Scientist: How can a small protein grip a mostly helical surface where greasy side chains lie among charges of both signs? The site is on mannosylfructose-phosphate phosphatase from Bacillales.

The target: MNEKMLTFPYLKPRVLATDLDNTIVSDKVPHTDLWETLALENTSLIYITGRYRQSAIDLIEREQLPKPDILICDVGASIYLGPSYELDQEWASNIKQEDFEQVNTIAKSIDIARQPIDTPWRLAYFASELQVQILKKAIKQHNLAVDLIFSSERDVDILPANINKGAALKYVLNKCNYDGEVVVAGDSENDLSLFNLGYPAIAVGNACDAILALSQNDHIHYAKGHASAGVKEIWERLYTPLSQKIQ

The starting 66-residue minibinder: MIEFQSSKYKLERDPDSPLPSDDPDAEPKFIYQYKPEYGEYRQIIHLSYTPAELENLLRLLRKESQ

The predicted pose of the binder on its target:
């Protein structure tokens, strides 16, 4: 058997698939209490972030976060495996960027400023709601094969069509042949695709209005706690033994 | 015909657009323009909007111009 067939890690019986900024990492809420609650001997970590690779690695190291089994970056457009953060070439080979140049031309023509980041996997802009509506209309009129995510009333991410955090997580779990328990966590508009996968989902107390407006979704759990405190709150609710709750 | 104008933005009906229609799904064409910090309005992009989409665009233009 070729050992390269085992490049994806064996995941533990539980997975937390989580955004980082404002879901785990917060200026106001320390995350140090979360990790014991997760019981990492039985829980694998998948980090799913809008950050590009080096920015995500720098955050993990600066905050002393547990190292993930899988790191998904660029809002799902890039996937990195194991402690070496090696790029998954199969996912990368399927990323279609042919319309990025035209999107960037349109964005420049309507005075949309590009964010100063260096990643090949997505386009990132600062834009107002007005500029977003104009850009969306232009994308549709030119039939461009991209998706636009507008978040925090400022940030625009342009991704290849059908590439998002949810699509990347689904791919990864399939590559791992994973049949265990998955919980997703997030706070912002680029996490909506995670919440729509149907796994138990943690909406932290600081989640955006778009997440708070999800209705008739029994799989979504809304925390009172902010950031990692909210993740901890809901995780304990999901995994507290029934005998402890009844007493 | 100018649908919106401020010191920064102008939206006008494209003179080549078909005559106005009562069809709520009609998409007349518009010219979106902006004025750089110094200079004149520049024609930037031609967009087609339904009446409902135009209403929303005008709301956003007014918001941005305050």
């Amino acid at each position: 058997m070729n050992e390269k067939m085992l490049t994806f890690p064996y995941l533990k019986p539980r997975v937390l698939a989580t955004d980082l900024d404002n879901t785990i990492v917060s200026d106001k809420v320390p995350h140090t209490d979360l990790w014991e609650t997760l019981a990492l001997e039985n829980t694998s970590l998948i980090y799913i972030t809008g950050r590009y690779r080096q920015s995500a690695i720098d955050l993990i190291e600066r905050e002393q976060l547990p190292k993930p089994d899988i790191l998904i970056c660029d809002v799902g457009a890039s996937i990195y495996l194991g402690p070496s953060y090696e790029l998954d070439q199969e996912w990368a080979s399927n990323i279609k960027q042919e319309d990025f140049e035209q999107v960037n031309t349109i964005a420049k023509s309507i005075d949309i400023a590009r964010q100063p980041i260096d990643t090949p996997w997505r386009l990132a802009y600062f834009a107002s709601e007005l500029q977003v509506q104009i850009l969306k209309k232009a994308i549709k009129q030119h039939n461009l094969a991209v998706d636009l995510i507008f978040s925090s009333e400022r940030d625009v991410d342009i991704l290849p069509a059908n590439i998002n955090k949810g699509a990347a997580l689904k791919y990864v779990l399939n590559k791992c042949n994973y049949d265990g328990e998955v919980v997703v966590a997030g706070d912002s508009e680029n996490d909506l695709s995670l919440f729509n996968l149907g796994y138990p989902a943690i909406a932290v107390g600081n989640a955006c209005d778009a997440i708070l407006a999800l209705s008739q979704n029994d799989h979504i759990h809304y925390a009172k706690g902010h950031a990692s405190a909210g993740v901890k709150e809901i995780w304990e609710r999901l995994y507290t033994p029934l005998s402890q709750k009844i007493q | 015909m100018i649908e919106f104008q401020s010191s920064k933005y102008k939206l006008e009906r494209d003179p080549d657009s078909p005559l106005p229609s009562d069809d709520p799904d009609a998409e007349p064409k518009f010219i979106y323009q902006y004025k750089p910090e110094y200079g004149e309005y520049r024609q930037i992009i031609h967009l087609s909007y339904t009446p409902a989409e135009l209403e929303n665009l005008l709301r956003l233009l007014r918001k941005e111009s305050q």

Colleague: It must cover the greasy parts without stranding the charges. All structures and binding outcomes here are computed predictions, not observations. Residues numbered above 100 are the target's; the others we discuss are the binder's. Each round alters the parent, the best design so far.

Scientist: Strand residue L47 rests against K137 and A138, and helix residue L61 against L130. Would L47T with L61I bind any differently?

Colleague: Yes, more weakly, by prediction. No reliable pose emerges; smaller, polar threonine may cover less, and branched isoleucine may suit the helix poorly.

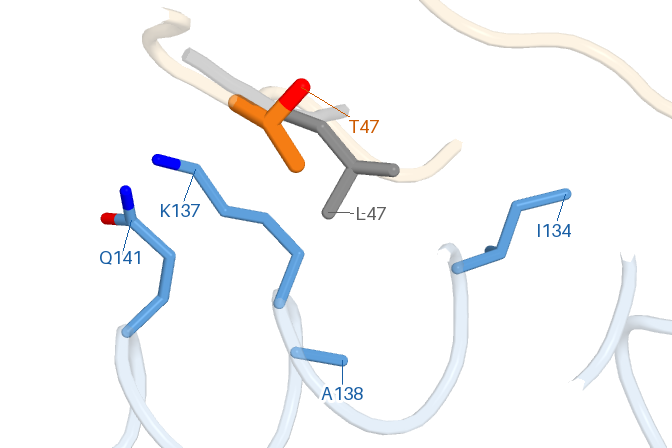
L47T near I134, K137, A138 and Q141, with the old side chain gray, the new orange and target residues blue. Here and below, any dashes link polar atoms that lie close in one sampled model; a bond that most other predictions lack is treated as absent in the text.

Scientist: Strand residue H46 makes a backbone hydrogen bond with Q141. On the helix, L60 touches E129, L130 and Q133, while E64 hydrogen-bonds to S128 and touches L130. Do H46N, L60A and E64S favour binding or disfavour it?

Colleague: They are predicted to disfavour it. The pose is uncertain, but the shortened helix side chains probably lose reach.

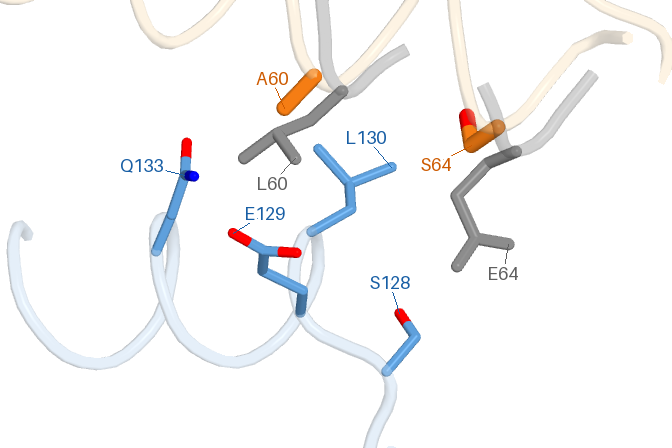
L60A and E64S near S128, E129, L130 and Q133.

Scientist: On the strands, E27 forms a salt bridge with K137, and I44 touches S109 and I110. Predict how E27D with I44L shifts affinity.

Colleague: Neither way; expected affinity is about unchanged, and the parent stays. Neither replacement keeps a lasting contact, suggesting those interactions contribute little.

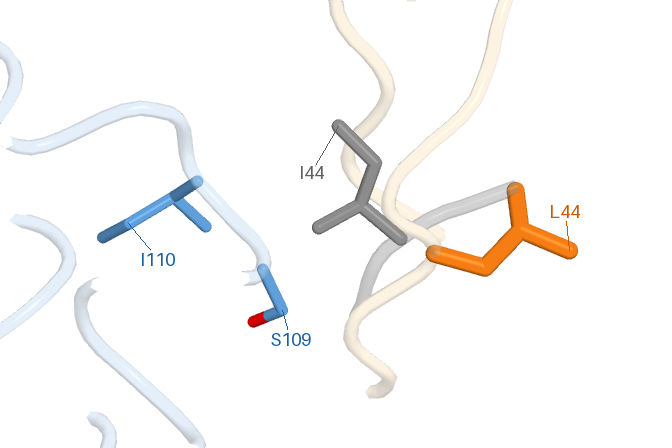
I44L near S109 and I110.

Scientist: Strand residue Y32 touches I110 and I134, nearby Y34 touches D111, and helix residue E53 pairs with K137. Would Y32F, Y34R and E53R alter binding?

Colleague: Yes, modelled binding is far weaker, with no dependable pose. Arginine at 53 might repel K137, though the tyrosine changes could also matter.

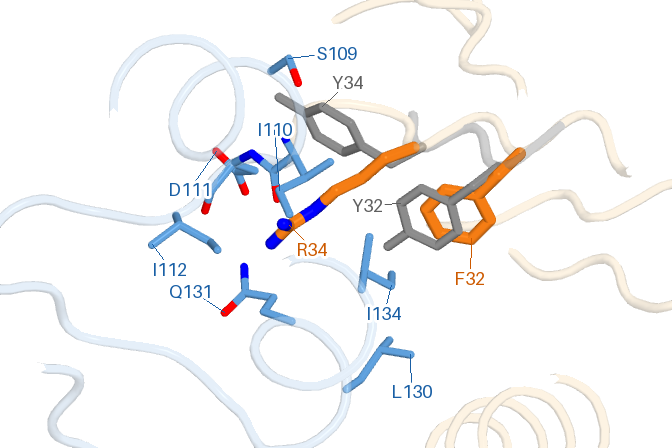
Y34R and Y32F on the parent's pose, near I110, D111 and I134.

Scientist: Strand residue S48 makes backbone hydrogen bonds with K137 and Q141, and E53 has that salt bridge. Does S48L with E53K favour binding or disfavour it?

Colleague: It strongly disfavours predicted binding. The contacts are unresolved, but reversing the charge facing K137 is again a suspect.

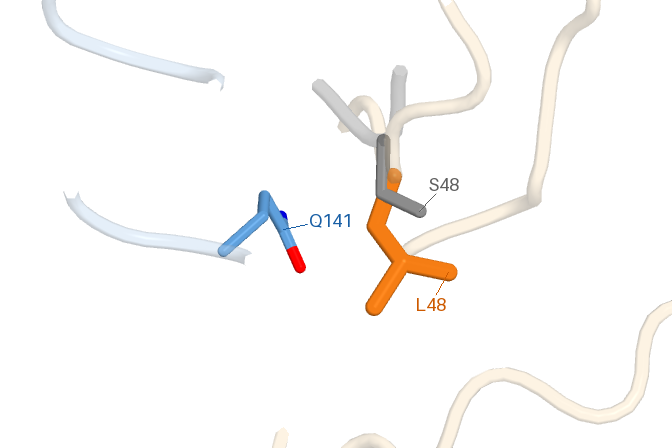
S48L near Q141.

Scientist: Strand residue I45 leans on I110, and helix residue N56 grazes Q133. Which way do I45G and N56E shift affinity?

Colleague: Upward; predicted affinity rises greatly, and this becomes the parent. G45 has no lasting contact, and E56 sits near like-charged E129, so neither explains it directly. Elsewhere, I31 meets I134, K35 pairs with D111 and L47 reaches Q141, while E27 leaves K137, Y32 leaves I134 and Y34 leaves D111. Perhaps removing bulk lets the strands settle differently.

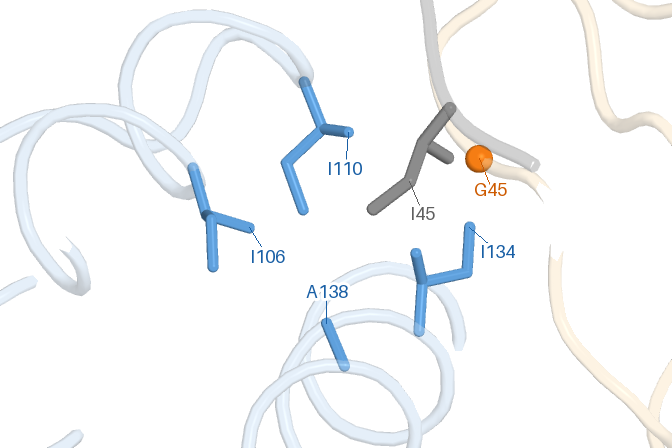
I45G near I106, I110, I134 and A138.

Scientist: Loop residue L19 grazes Q141, H46 bonds to it, and L47 touches K137, A138 and Q141. Would L19E, H46R and L47F alter binding?

Colleague: Yes, computed binding is far weaker. Without a trustworthy pose, the effects of new charges and added bulk cannot be separated.

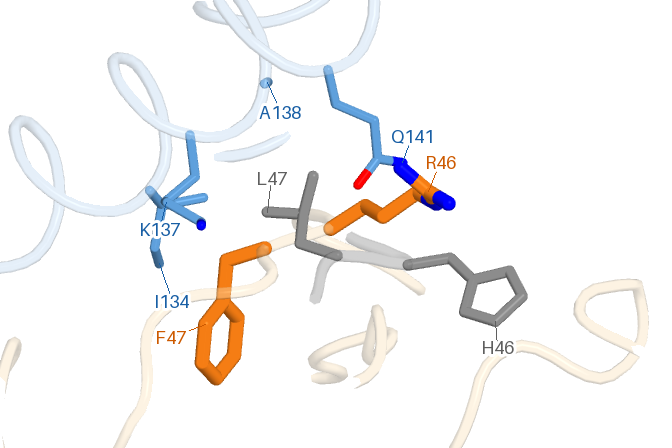
L47F and H46R on the parent's pose, near I134, K137, A138 and Q141.

Scientist: Loop residue D23 brushes K140, strand residue Y49 lies against K137, and E64 touches L130. Do D23E, Y49W and E64M favour binding or disfavour it?

Colleague: They are expected to disfavour it heavily. No clear pose results; tryptophan may be too bulky beside K137, or methionine ill-suited near polar S128.

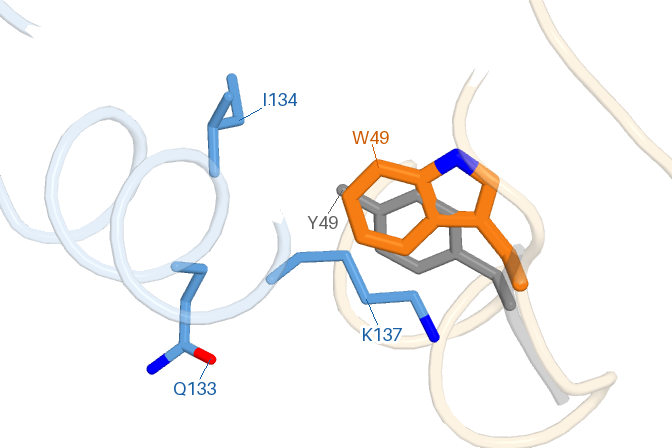
Y49W near Q133, I134 and K137.

Scientist: Strand residues K10 and Y41 lack stable target contacts, while L47 touches K137, A138 and Q141. Predict the direction for K10R, Y41F and L47F.

Colleague: Upward; modelled affinity rises, and all three carry forward. F47 adds I134 to leucine's contacts, while R10 and F41 remain unengaged. Q33 now touches D111 and hydrogen-bonds to I110's backbone, although E37 nears like-charged D111 and S48 loses Q141. The ring plausibly fills this greasy patch better, which would implicate its companion changes in the earlier L47F round.

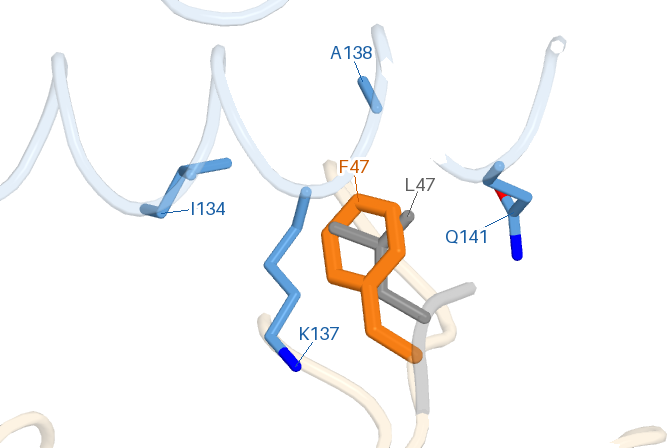
L47F near I134, K137, A138 and Q141.

Scientist: Strand residue Y9 touches L130, and F47 covers that patch. Would Y9F with F47W bind any differently?

Colleague: Yes, far more weakly, by prediction. The binder shifts, both positions disengage, and I31, Q33 and H46 lose interactions. Tryptophan may be oversized, though the lost tyrosine hydroxyl could contribute.

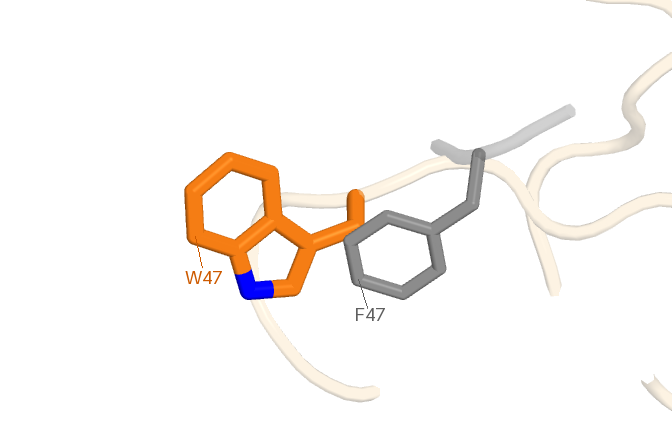
F47W, with the parent laid onto the new pose and no target residue close enough to draw.

Scientist: Strand residue Q33 bonds to I110's backbone and touches D111, and H46 bonds to Q141. Does Q33T with H46N favour binding or disfavour it?

Colleague: It sharply disfavours computed binding. The placement is uncertain, but threonine may be too short for glutamine's hydrogen bond.

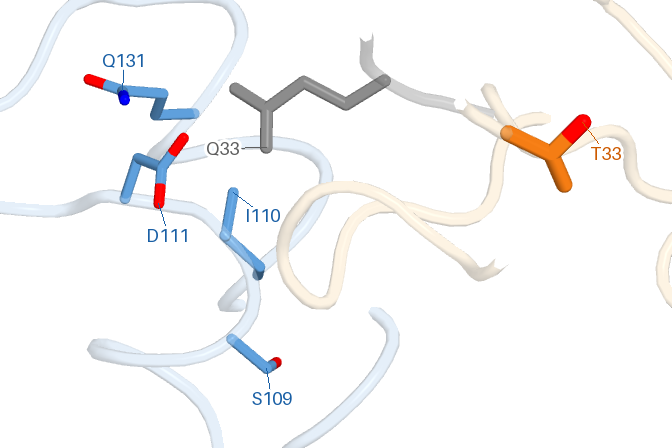
Q33T on the parent's pose, near S109, I110 and D111.

Scientist: Strand residue F30 has no lasting target contact, and S48 keeps its backbone bond with K137. Which way do F30I and S48N move affinity?

Colleague: Downward; expected affinity drops steeply. No reliable contacts explain why, though the changes might disturb the strands themselves.

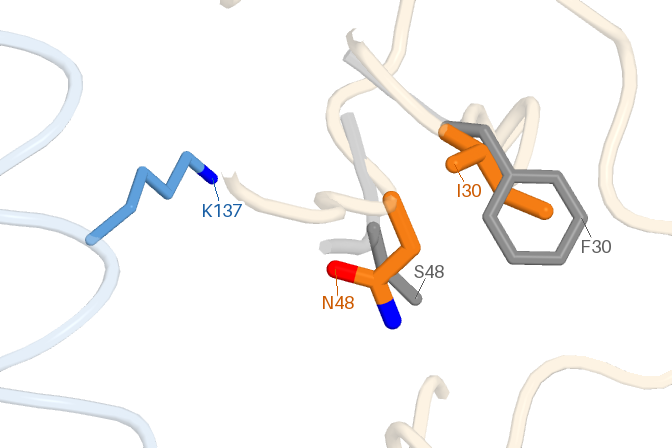
S48N and F30I on the parent's pose, with K137.

Scientist: Loop residue S7 is unengaged, while F47 touches I134, K137, A138 and Q141. Would S7D with F47L alter binding?

Colleague: Yes, predicted binding is much weaker. D7 stays unengaged, and leucine keeps only K137 and Q141. I31 and Q33 let go as Y34 bonds to D111. This supports phenylalanine at 47, without clearing S7D.

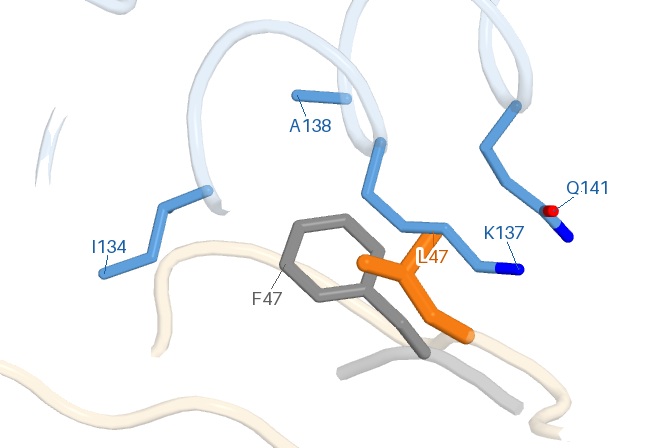
F47L near I134, K137, A138 and Q141.

Scientist: F30 is unengaged, while H46 and S48 make backbone bonds with Q141 and K137 respectively. Do F30I, H46D and S48L favour binding or disfavour it?

Colleague: They greatly disfavour modelled binding. I30 stays unengaged and L48 keeps its bond, but D46 merely brushes Q141. Y32 and Y34 take over contacts from I31 and Q33, possibly a poorer seating.

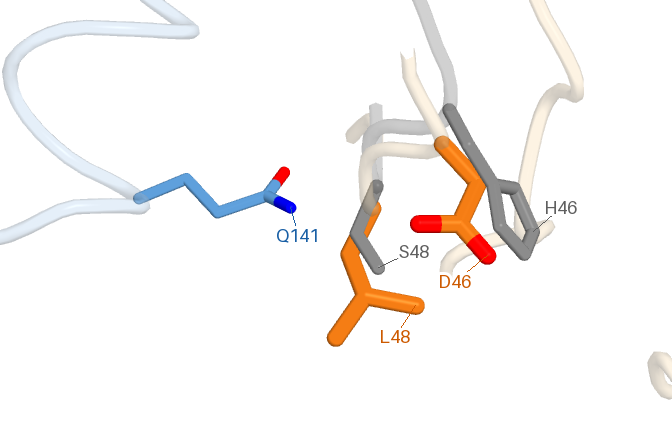
S48L and H46D near Q141.

Scientist: Y9 touches L130, and I44 touches I110. Predict how Y9Q with I44V shifts affinity.

Colleague: Downward; computed affinity drops. Both replacements keep their partners, but Y32 and Y34 again take over from I31 and Q33. Smaller side chains may cover these greasy residues less fully.

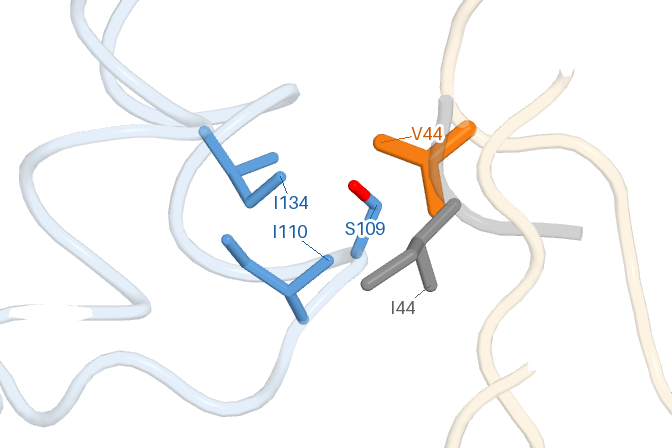
I44V near S109, I110 and I134.

Scientist: Y9 touches L130, while strand residue K35 pairs with D111 and bonds to S109's backbone. Would Y9F with K35N bind any differently?

Colleague: Yes, far more weakly, by prediction, with no settled pose. Neutral asparagine cannot form that salt bridge, though Y9F again shares suspicion.

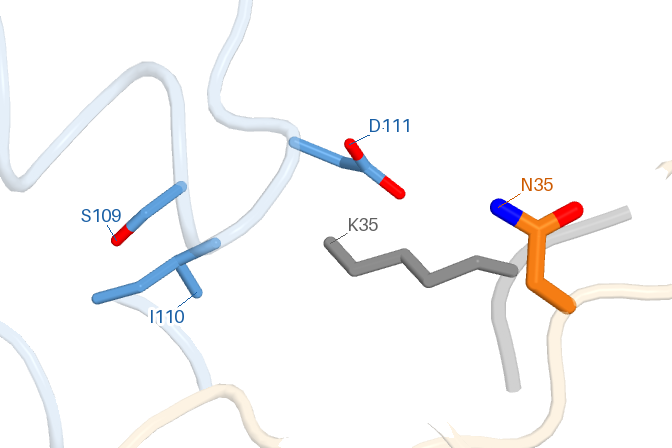
K35N on the parent's pose, near S109, I110 and D111.

Scientist: Y49 touches K137, L61 and E64 touch L130, and E64 bonds to S128. Do Y49L, L61M and E64S favour binding or disfavour it?

Colleague: They are predicted to disfavour it strongly. The contacts are unclear; losing the ring and shortening glutamate may uncover K137 and L130.

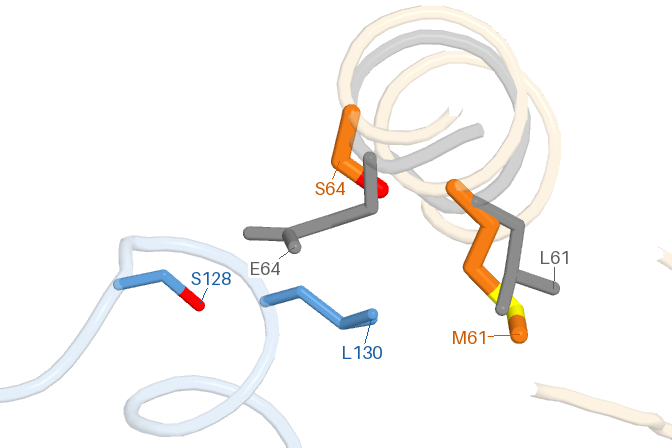
E64S and L61M near S128 and L130.

Scientist: Which design comes out best?

Colleague: The one carrying K10R, Y41F, I45G, L47F and N56E. It has a confidently modelled interface and far stronger predicted binding than the start.

Its sequence: MIEFQSSKYRLERDPDSPLPSDDPDAEPKFIYQYKPEYGEFRQIGHFSYTPAELEELLRLLRKESQ

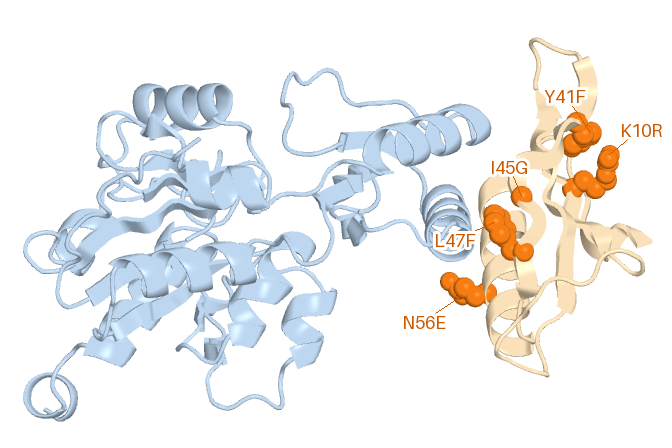
The final complex, with the target pale blue, the binder pale orange and side chains that differ from the start as orange spheres.

Scientist: What does this target want from a binder?

Colleague: No change is tested alone, so each preference is an inference. The predictions favour phenylalanine at 47 against I134, K137, A138 and Q141, isoleucines at 31 and 44, and glycine at 45 together with E56. They favour covering L130 with tyrosine at 9 and leucines at 60 and 61, and K137 with tyrosine at 49.

Around that core, they favour long polar partners: Q33 for I110's backbone, K35 for D111, E53 for K137, R59 and K63 for E129, and E64 for S128, with H46 and S48 supplying backbone bonds. They disfavour designs with positive charge at 53, smaller residues or tryptophan at 47, or shortened side chains at 33, 35, 60 or 64.